Scientist: The target is a CadC family transcriptional regulator from Enterobacterales.

Target sequence: MTQNPRKLDHHLYGYCIGDNLEFRISPALLVNTLTGISIRLRPTMARLLSYILNHSDERMIEDEKIMRDVFENYGLKCNKQRLWQAINSLKKTLAKCGFSRFIIYRVNNNGFLISNVRIGMLLCYALNSSHLEMFETAKPEKHDQQI

Starting minibinder: MDKFIKDTKEIAKEIIKDVTGEEVKEAEITDQSAFKNEDDDEIMIKFSVKTDDGKKFPILVKKKGDNIWFRLVEWKN

The structures and effects discussed here are computed, not measured, and real binding may differ.

Say whether Lys63Ile + Phe70Ser + Leu72Ile + Asn77Ser raises predicted binding.

Colleague: It doesn't; it lowers it sharply, leaving no reliable pose. In the starting binder's fourth strand, Phe70 and Leu72 pair backbones with target Tyr125 and Leu123, and their side chains cover Leu127, Leu123 and Tyr125. Small, polar serine may undermine that packing, but no mutation is isolated.

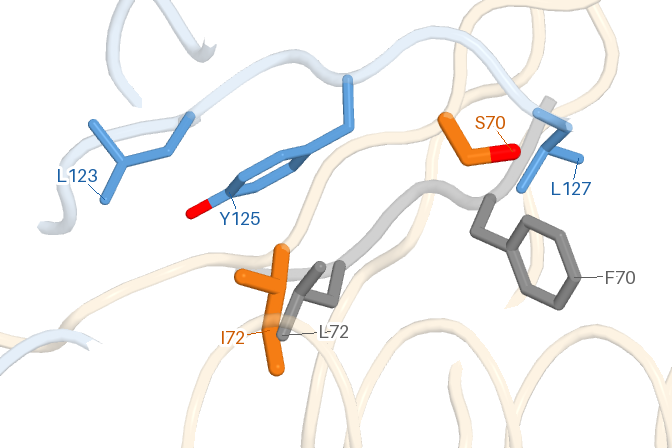
Phe70Ser and Leu72Ile by target Leu123, Tyr125 and Leu127, with old side chains gray, new ones orange and target residues blue. Here and below, any dashes link polar atoms that lie close in one sampled model; the text goes by what most predictions agree on, which may be fewer bonds.

Scientist: Is Arg71Ile + Asn77Leu predicted to bind more strongly or more weakly?

Colleague: More weakly. Ile71, in the same strand, adds contact with target Leu122. At the binder's tail, however, leucine lacks the amide of Asn77, and hydrogen bonds to target Val117 and Arg118 disappear. The pose also shifts.

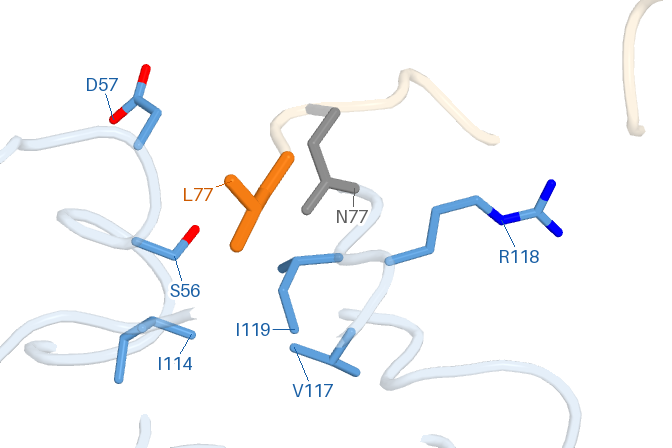
Asn77Leu near target Val117, Arg118 and Ile119.

Scientist: Classify the predicted effect of Glu10Thr + Lys63Asp + Arg71Lys + Glu74Lys on binding.

Colleague: Decreased. Both new lysines keep the old strand contacts, while positions 10 and 63 hardly engage the target. The binder shifts, and Phe4 in its first helix leaves target Leu132, but the cause is unclear.

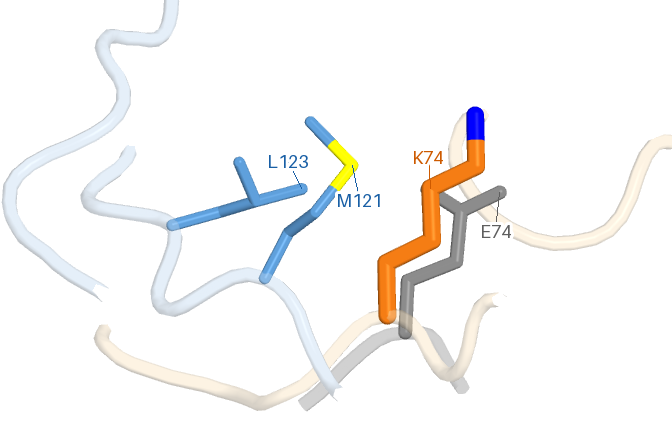
Glu74Lys beside target Met121 and Leu123.

Scientist: Relative to the running best, is Phe4Tyr + Asn77Ser modelled as tighter or looser?

Colleague: Much looser. Phe4 rests on target Leu132, whereas the more polar tyrosine only grazes Met134 in a shifted pose. Ser77 keeps just the hydrogen bond to target Val117. Both ends of the binder lose contacts, so either could matter.

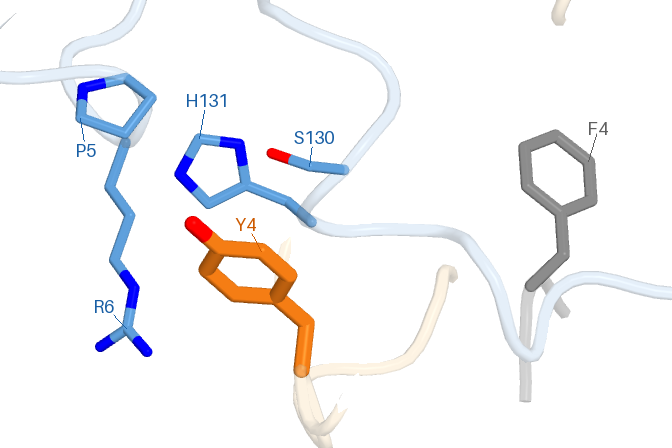
Phe4Tyr near target Pro5, Arg6, Ser130 and His131, with the old binder overlaid on the new pose.

Scientist: Does predicted binding get worse or better with Asp18Ser + Arg71Ile?

Colleague: Worse. Helix position 18 is marginal either way. Ile71 again adds target Leu122 to its Tyr13 and Cys124 contacts, and again the pose shifts, separating binder Phe4 from target Leu132. Extra hydrophobic contact evidently guarantees nothing.

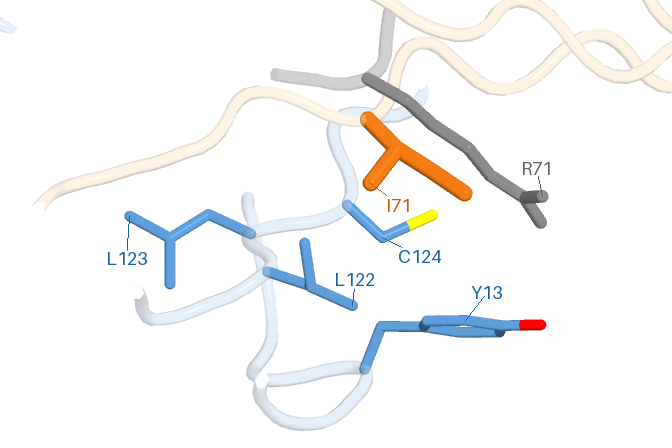
Arg71Ile among target Tyr13, Leu122 and Cys124.

Scientist: Say whether Asp7Asn + Val19Ala raises predicted binding.

Colleague: It doesn't; binding is flat. In the helix, Asn7 replaces a like-charge pairing with target Glu136 by a hydrogen bond, and Ala19 stays peripheral. Meanwhile, binder Leu72 and Val73 lose packing, perhaps cancelling any benefit.

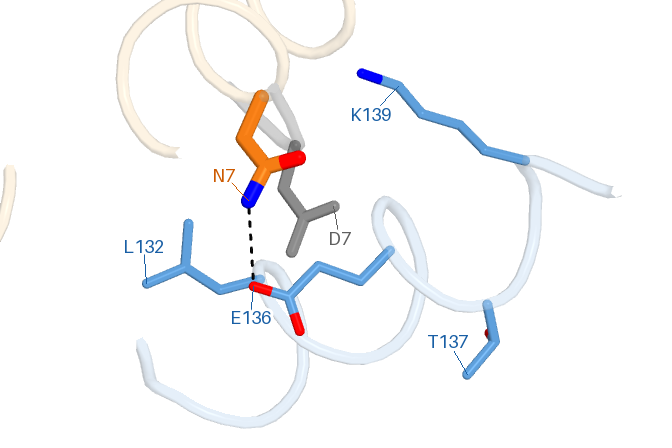
Asp7Asn near target Leu132 and Glu136.

Scientist: Is Lys36His + Lys76Pro expected to be stronger or weaker?

Colleague: Far weaker, with no dependable pose. Lys36 has no lasting target contact, but Lys76, in the tail, forms a salt bridge with target Asp57 and hydrogen bonds with Asn54 and Ile119. Proline lacks both the charge and a backbone NH, making it the likelier cause.

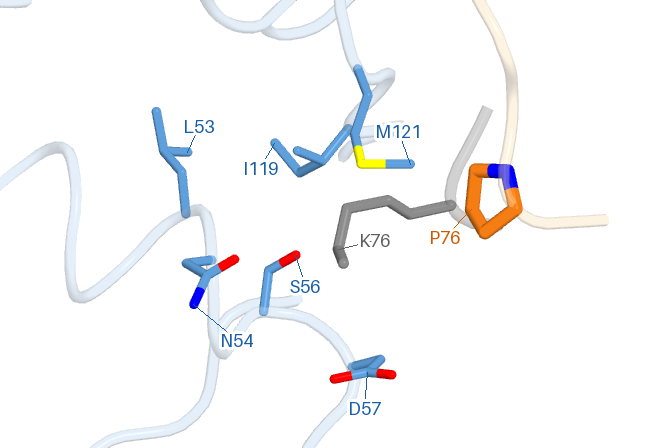
Lys76Pro near target Asn54, Asp57 and Ile119.

Scientist: Classify the predicted effect of Met44Tyr + Asp52Tyr.

Colleague: Increased, so both mutations carry forward into a new running best. Neither position, in the second strand and a loop respectively, holds a steady target contact before or after. The tyrosines might support the binder's fold, but the contacts don't explain the gain.

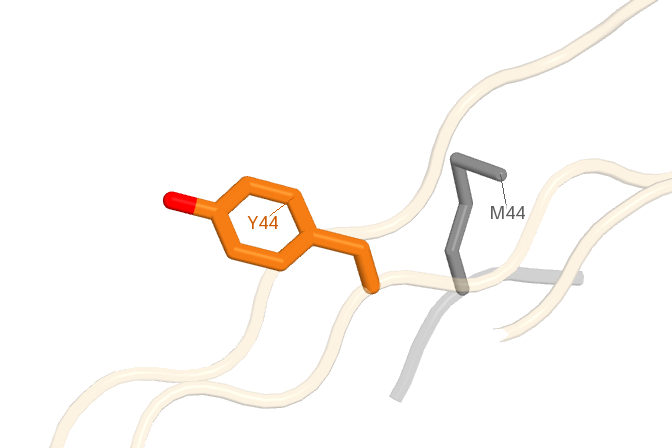
Met44Tyr, with no target residue close enough to show.

Scientist: Against that running best, is Lys3Arg + Lys76Arg modelled as tighter or looser?

Colleague: Neither; they about match, and the running best stays. Arg76 preserves the positive charge and the salt bridge to target Asp57, adding a hydrogen bond to the Leu53 backbone. In the helix, Arg3 loses the salt bridge that Lys3 makes with target Glu136.

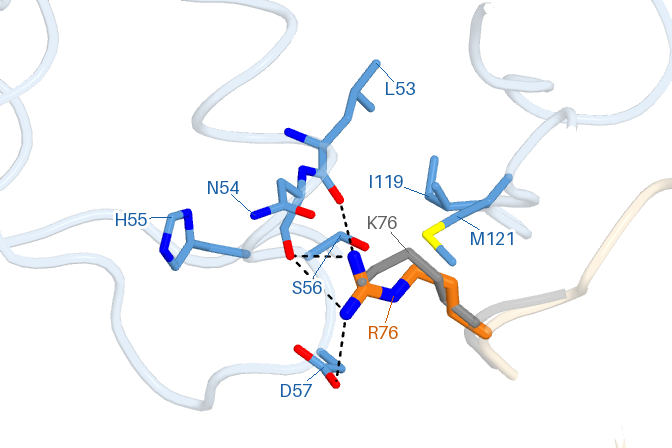
Lys76Arg near target Leu53, Asn54 and Asp57.

Scientist: Does predicted binding get worse or better with Lys6Tyr + Asp66Glu?

Colleague: Most likely neither. Tyr6 gives the helix a hydrogen bond to target Lys139. Loop residue Glu66 keeps the backbone bond to target Ser129 and adds another hydrogen bond there. Such bonds may gain little when water can satisfy the same groups.

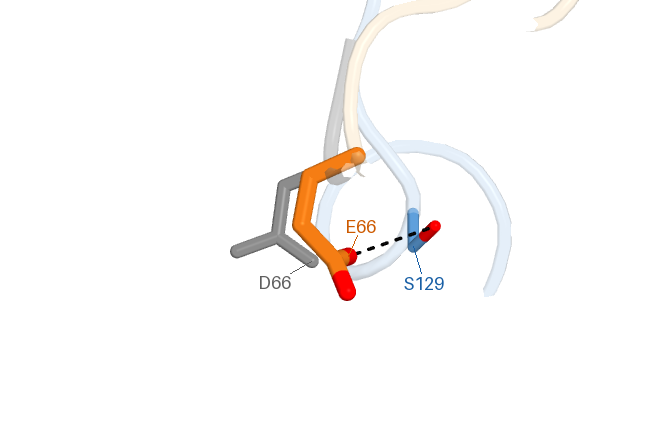
Asp66Glu beside target Ser129.

Scientist: Say whether Ile11Val + Glu14Met + Ile68Asp + Glu74Ala raises predicted binding.

Colleague: It doesn't; it drops steeply, and no convincing pose emerges. Binder Ile11 and Ile68, from helix and strand, both contact target Leu127 and Leu132. Aspartate would put a charge against that hydrophobic patch, a plausible but unisolated cause. Ala74 also removes most of a side chain lying on target Met121 and Leu123.

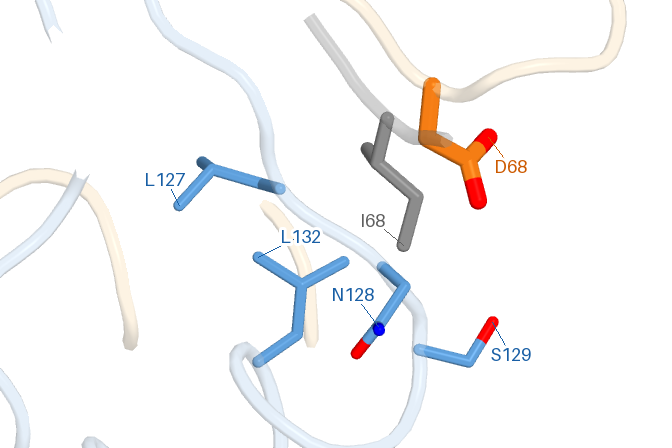
Ile68Asp near target Leu127 and Leu132.

Scientist: Is Leu72Phe + Glu74Asp predicted to be stronger or weaker?

Colleague: Weaker. Both keep their backbone bonds, but side-chain packing on target Met121, Leu123 and Tyr125 is lost. Phenylalanine may fit poorly and aspartate may be too short. Strand pairing alone seems insufficient.

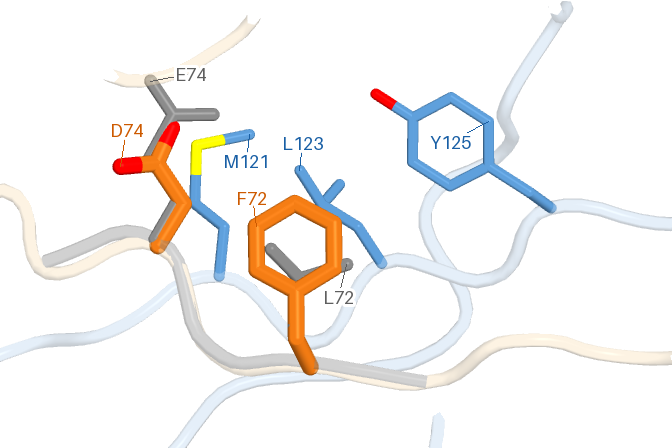
Leu72Phe and Glu74Asp facing target Met121, Leu123 and Tyr125.

Scientist: Classify the expected effect of Glu10Lys + Glu14Val + Val19Pro + Glu74Leu on binding.

Colleague: Greatly decreased, without a trustworthy pose. The three helix positions only brush the target in the running best, but proline could distort the helix, and Lys10 brings positive charge near target Lys139. The share due to Leu74, in the strand, is unknown.

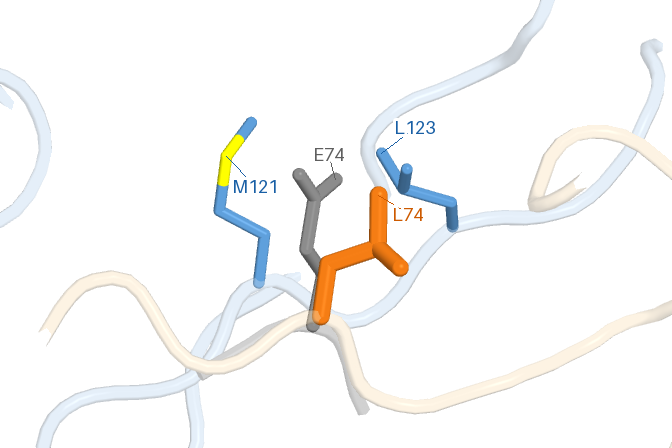
Glu74Leu beside target Met121 and Leu123.

Scientist: Relative to the running best, is Lys63Arg + Arg71Ser + Val73Arg + Lys76Gln modelled as tighter or looser?

Colleague: Much looser. Arg73 gains a salt bridge with target Glu22, but neutral Gln76 loses the one with Asp57, and short Ser71 scarcely reaches Tyr13 and Cys124. Arg63 has no steady contact. The losses apparently outweigh the new charge pair.

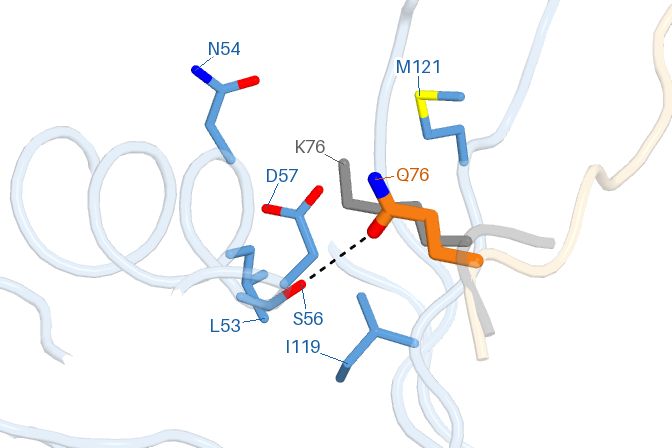
Lys76Gln near target Ser56, Asp57 and Ile119.

Scientist: Does predicted binding get worse or better with Ile11Val + Ser33Asn + Trp69Lys + Glu74Lys?

Colleague: Better, and all four join the running best. Val11 trades target Leu132 for Leu8 while keeping Leu127 and Phe135, and binder Asp18 gains a hydrogen bond to target Tyr125. In the strand, Lys69 retains target Cys124 and Lys74 retains Leu123, though each sheds a contact. Asn33 makes no steady contact.

The helix may sit better, but no single mutation earns the credit. Val11 and Lys74 each appeared in an earlier losing step, so a combination's result need not apply to its parts.

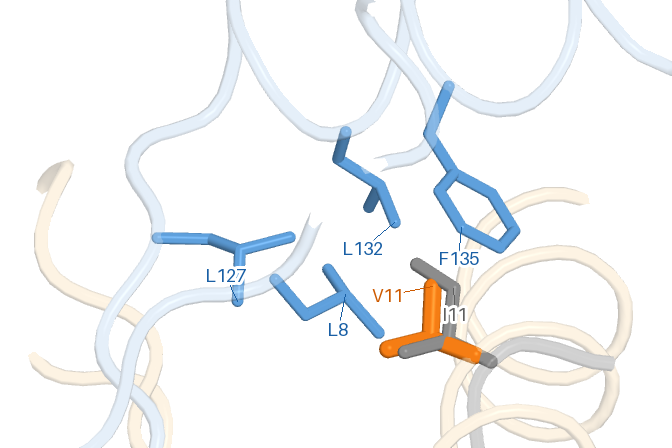
Ile11Val among target Leu8, Leu127, Leu132 and Phe135.

Scientist: Say whether Glu14Leu + Asn37Val raises predicted binding.

Colleague: It doesn't; it lowers it greatly. Glu14 now forms a salt bridge with target Arg6 and lies against Leu8 and Phe135. Leucine cannot pair with that charge and only skims Leu8 as the pose shifts. Loop position 37 has no steady contact, so the helix mutation is the stronger suspect.

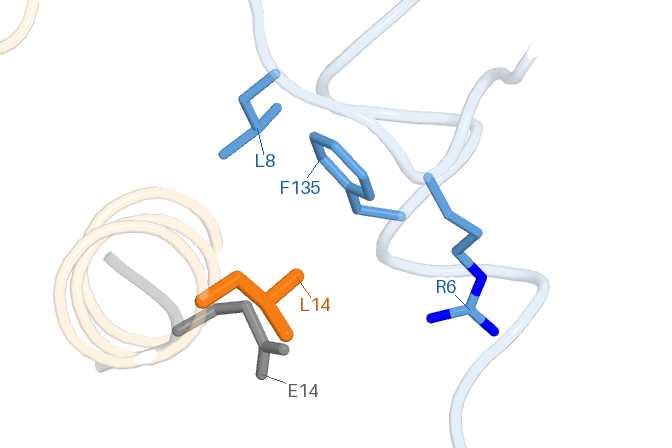
Glu14Leu near target Arg6, Leu8 and Phe135.

Scientist: Is Val11Leu + Leu72Gln + Val73Met + Lys76Glu expected to be stronger or weaker?

Colleague: Far weaker, with no credible pose. Glu76 would face target Asp57 with a like charge, and Gln72 would bring a polar group to Leu123 and Tyr125. Both replaced valines also sit at the interface, so the causes can't be separated.

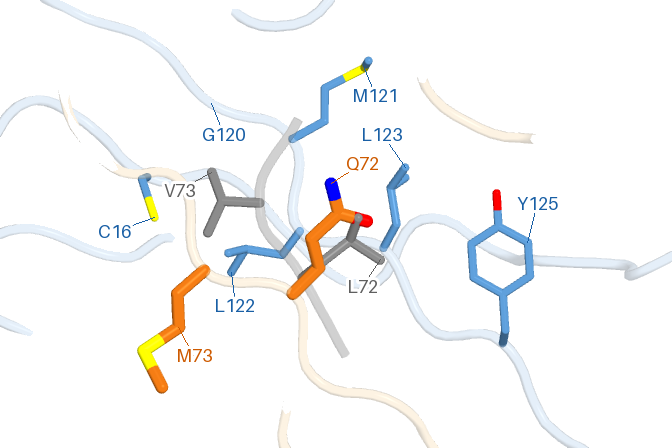
Leu72Gln and Val73Met near target Cys16, Leu123 and Tyr125, with the variant overlaid on the earlier design's pose.

Scientist: Classify the predicted effect of Asp7Met + Asn67Leu + Leu72Trp + Trp75Glu.

Colleague: Sharply decreased, and the pose is uncertain. Glu75 removes a broad ring that covers target Cys16 and Arg118 through Gly120, while Trp72 may crowd Leu123 and Tyr125. Met7 also alters a helix contact, whereas Asn67 is marginal. None is tested alone.

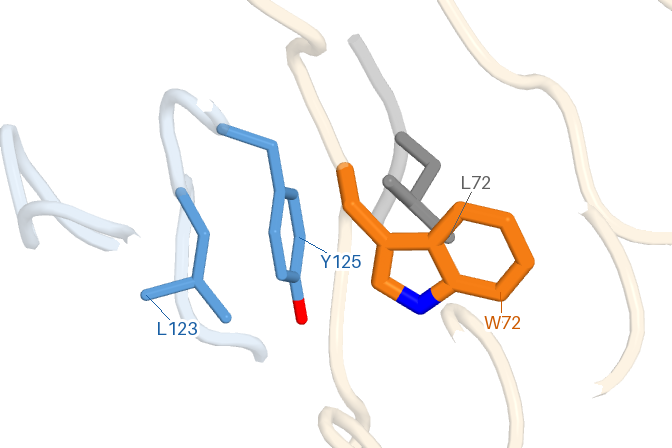
Leu72Trp beside target Leu123 and Tyr125.

Scientist: Which design is best overall?

Colleague: The one carrying Ile11Val + Ser33Asn + Met44Tyr + Asp52Tyr + Trp69Lys + Glu74Lys. It is predicted to bind far better than the start, with a confidently modelled interface.

Final sequence: MDKFIKDTKEVAKEIIKDVTGEEVKEAEITDQNAFKNEDDDEIYIKFSVKTYDGKKFPILVKKKGDNIKFRLVKWKN

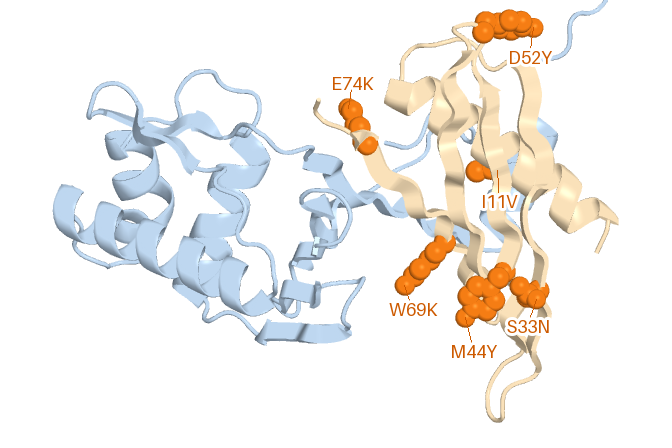
The final complex, with the target pale blue, the binder pale orange and side chains that differ from the start as orange spheres.

Scientist: What does this target want from a binder?

Colleague: The predictions favor a strand, binder positions 68 to 74, paired backbone to backbone with target Met121 through Leu127. It carries hydrophobic Ile68, Phe70, Leu72 and Val73, with long side chains at 71 and 74. Beyond it, they favor aromatic Trp75, lysine or arginine at 76 for target Asp57, and Asn77 for hydrogen bonds to the target backbone.

In the helix, they favor Phe4 on target Leu132, a compact hydrophobic residue at 11 against Leu127 and Phe135, and an acid at 14 for Arg6.

Judging from combined mutations, they disfavor polar replacements at 68, 70 and 72, large rings at 72, and losing the charge at 14 or 76. Added hydrogen bonds or salt bridges don't reliably help, especially when existing packing is lost.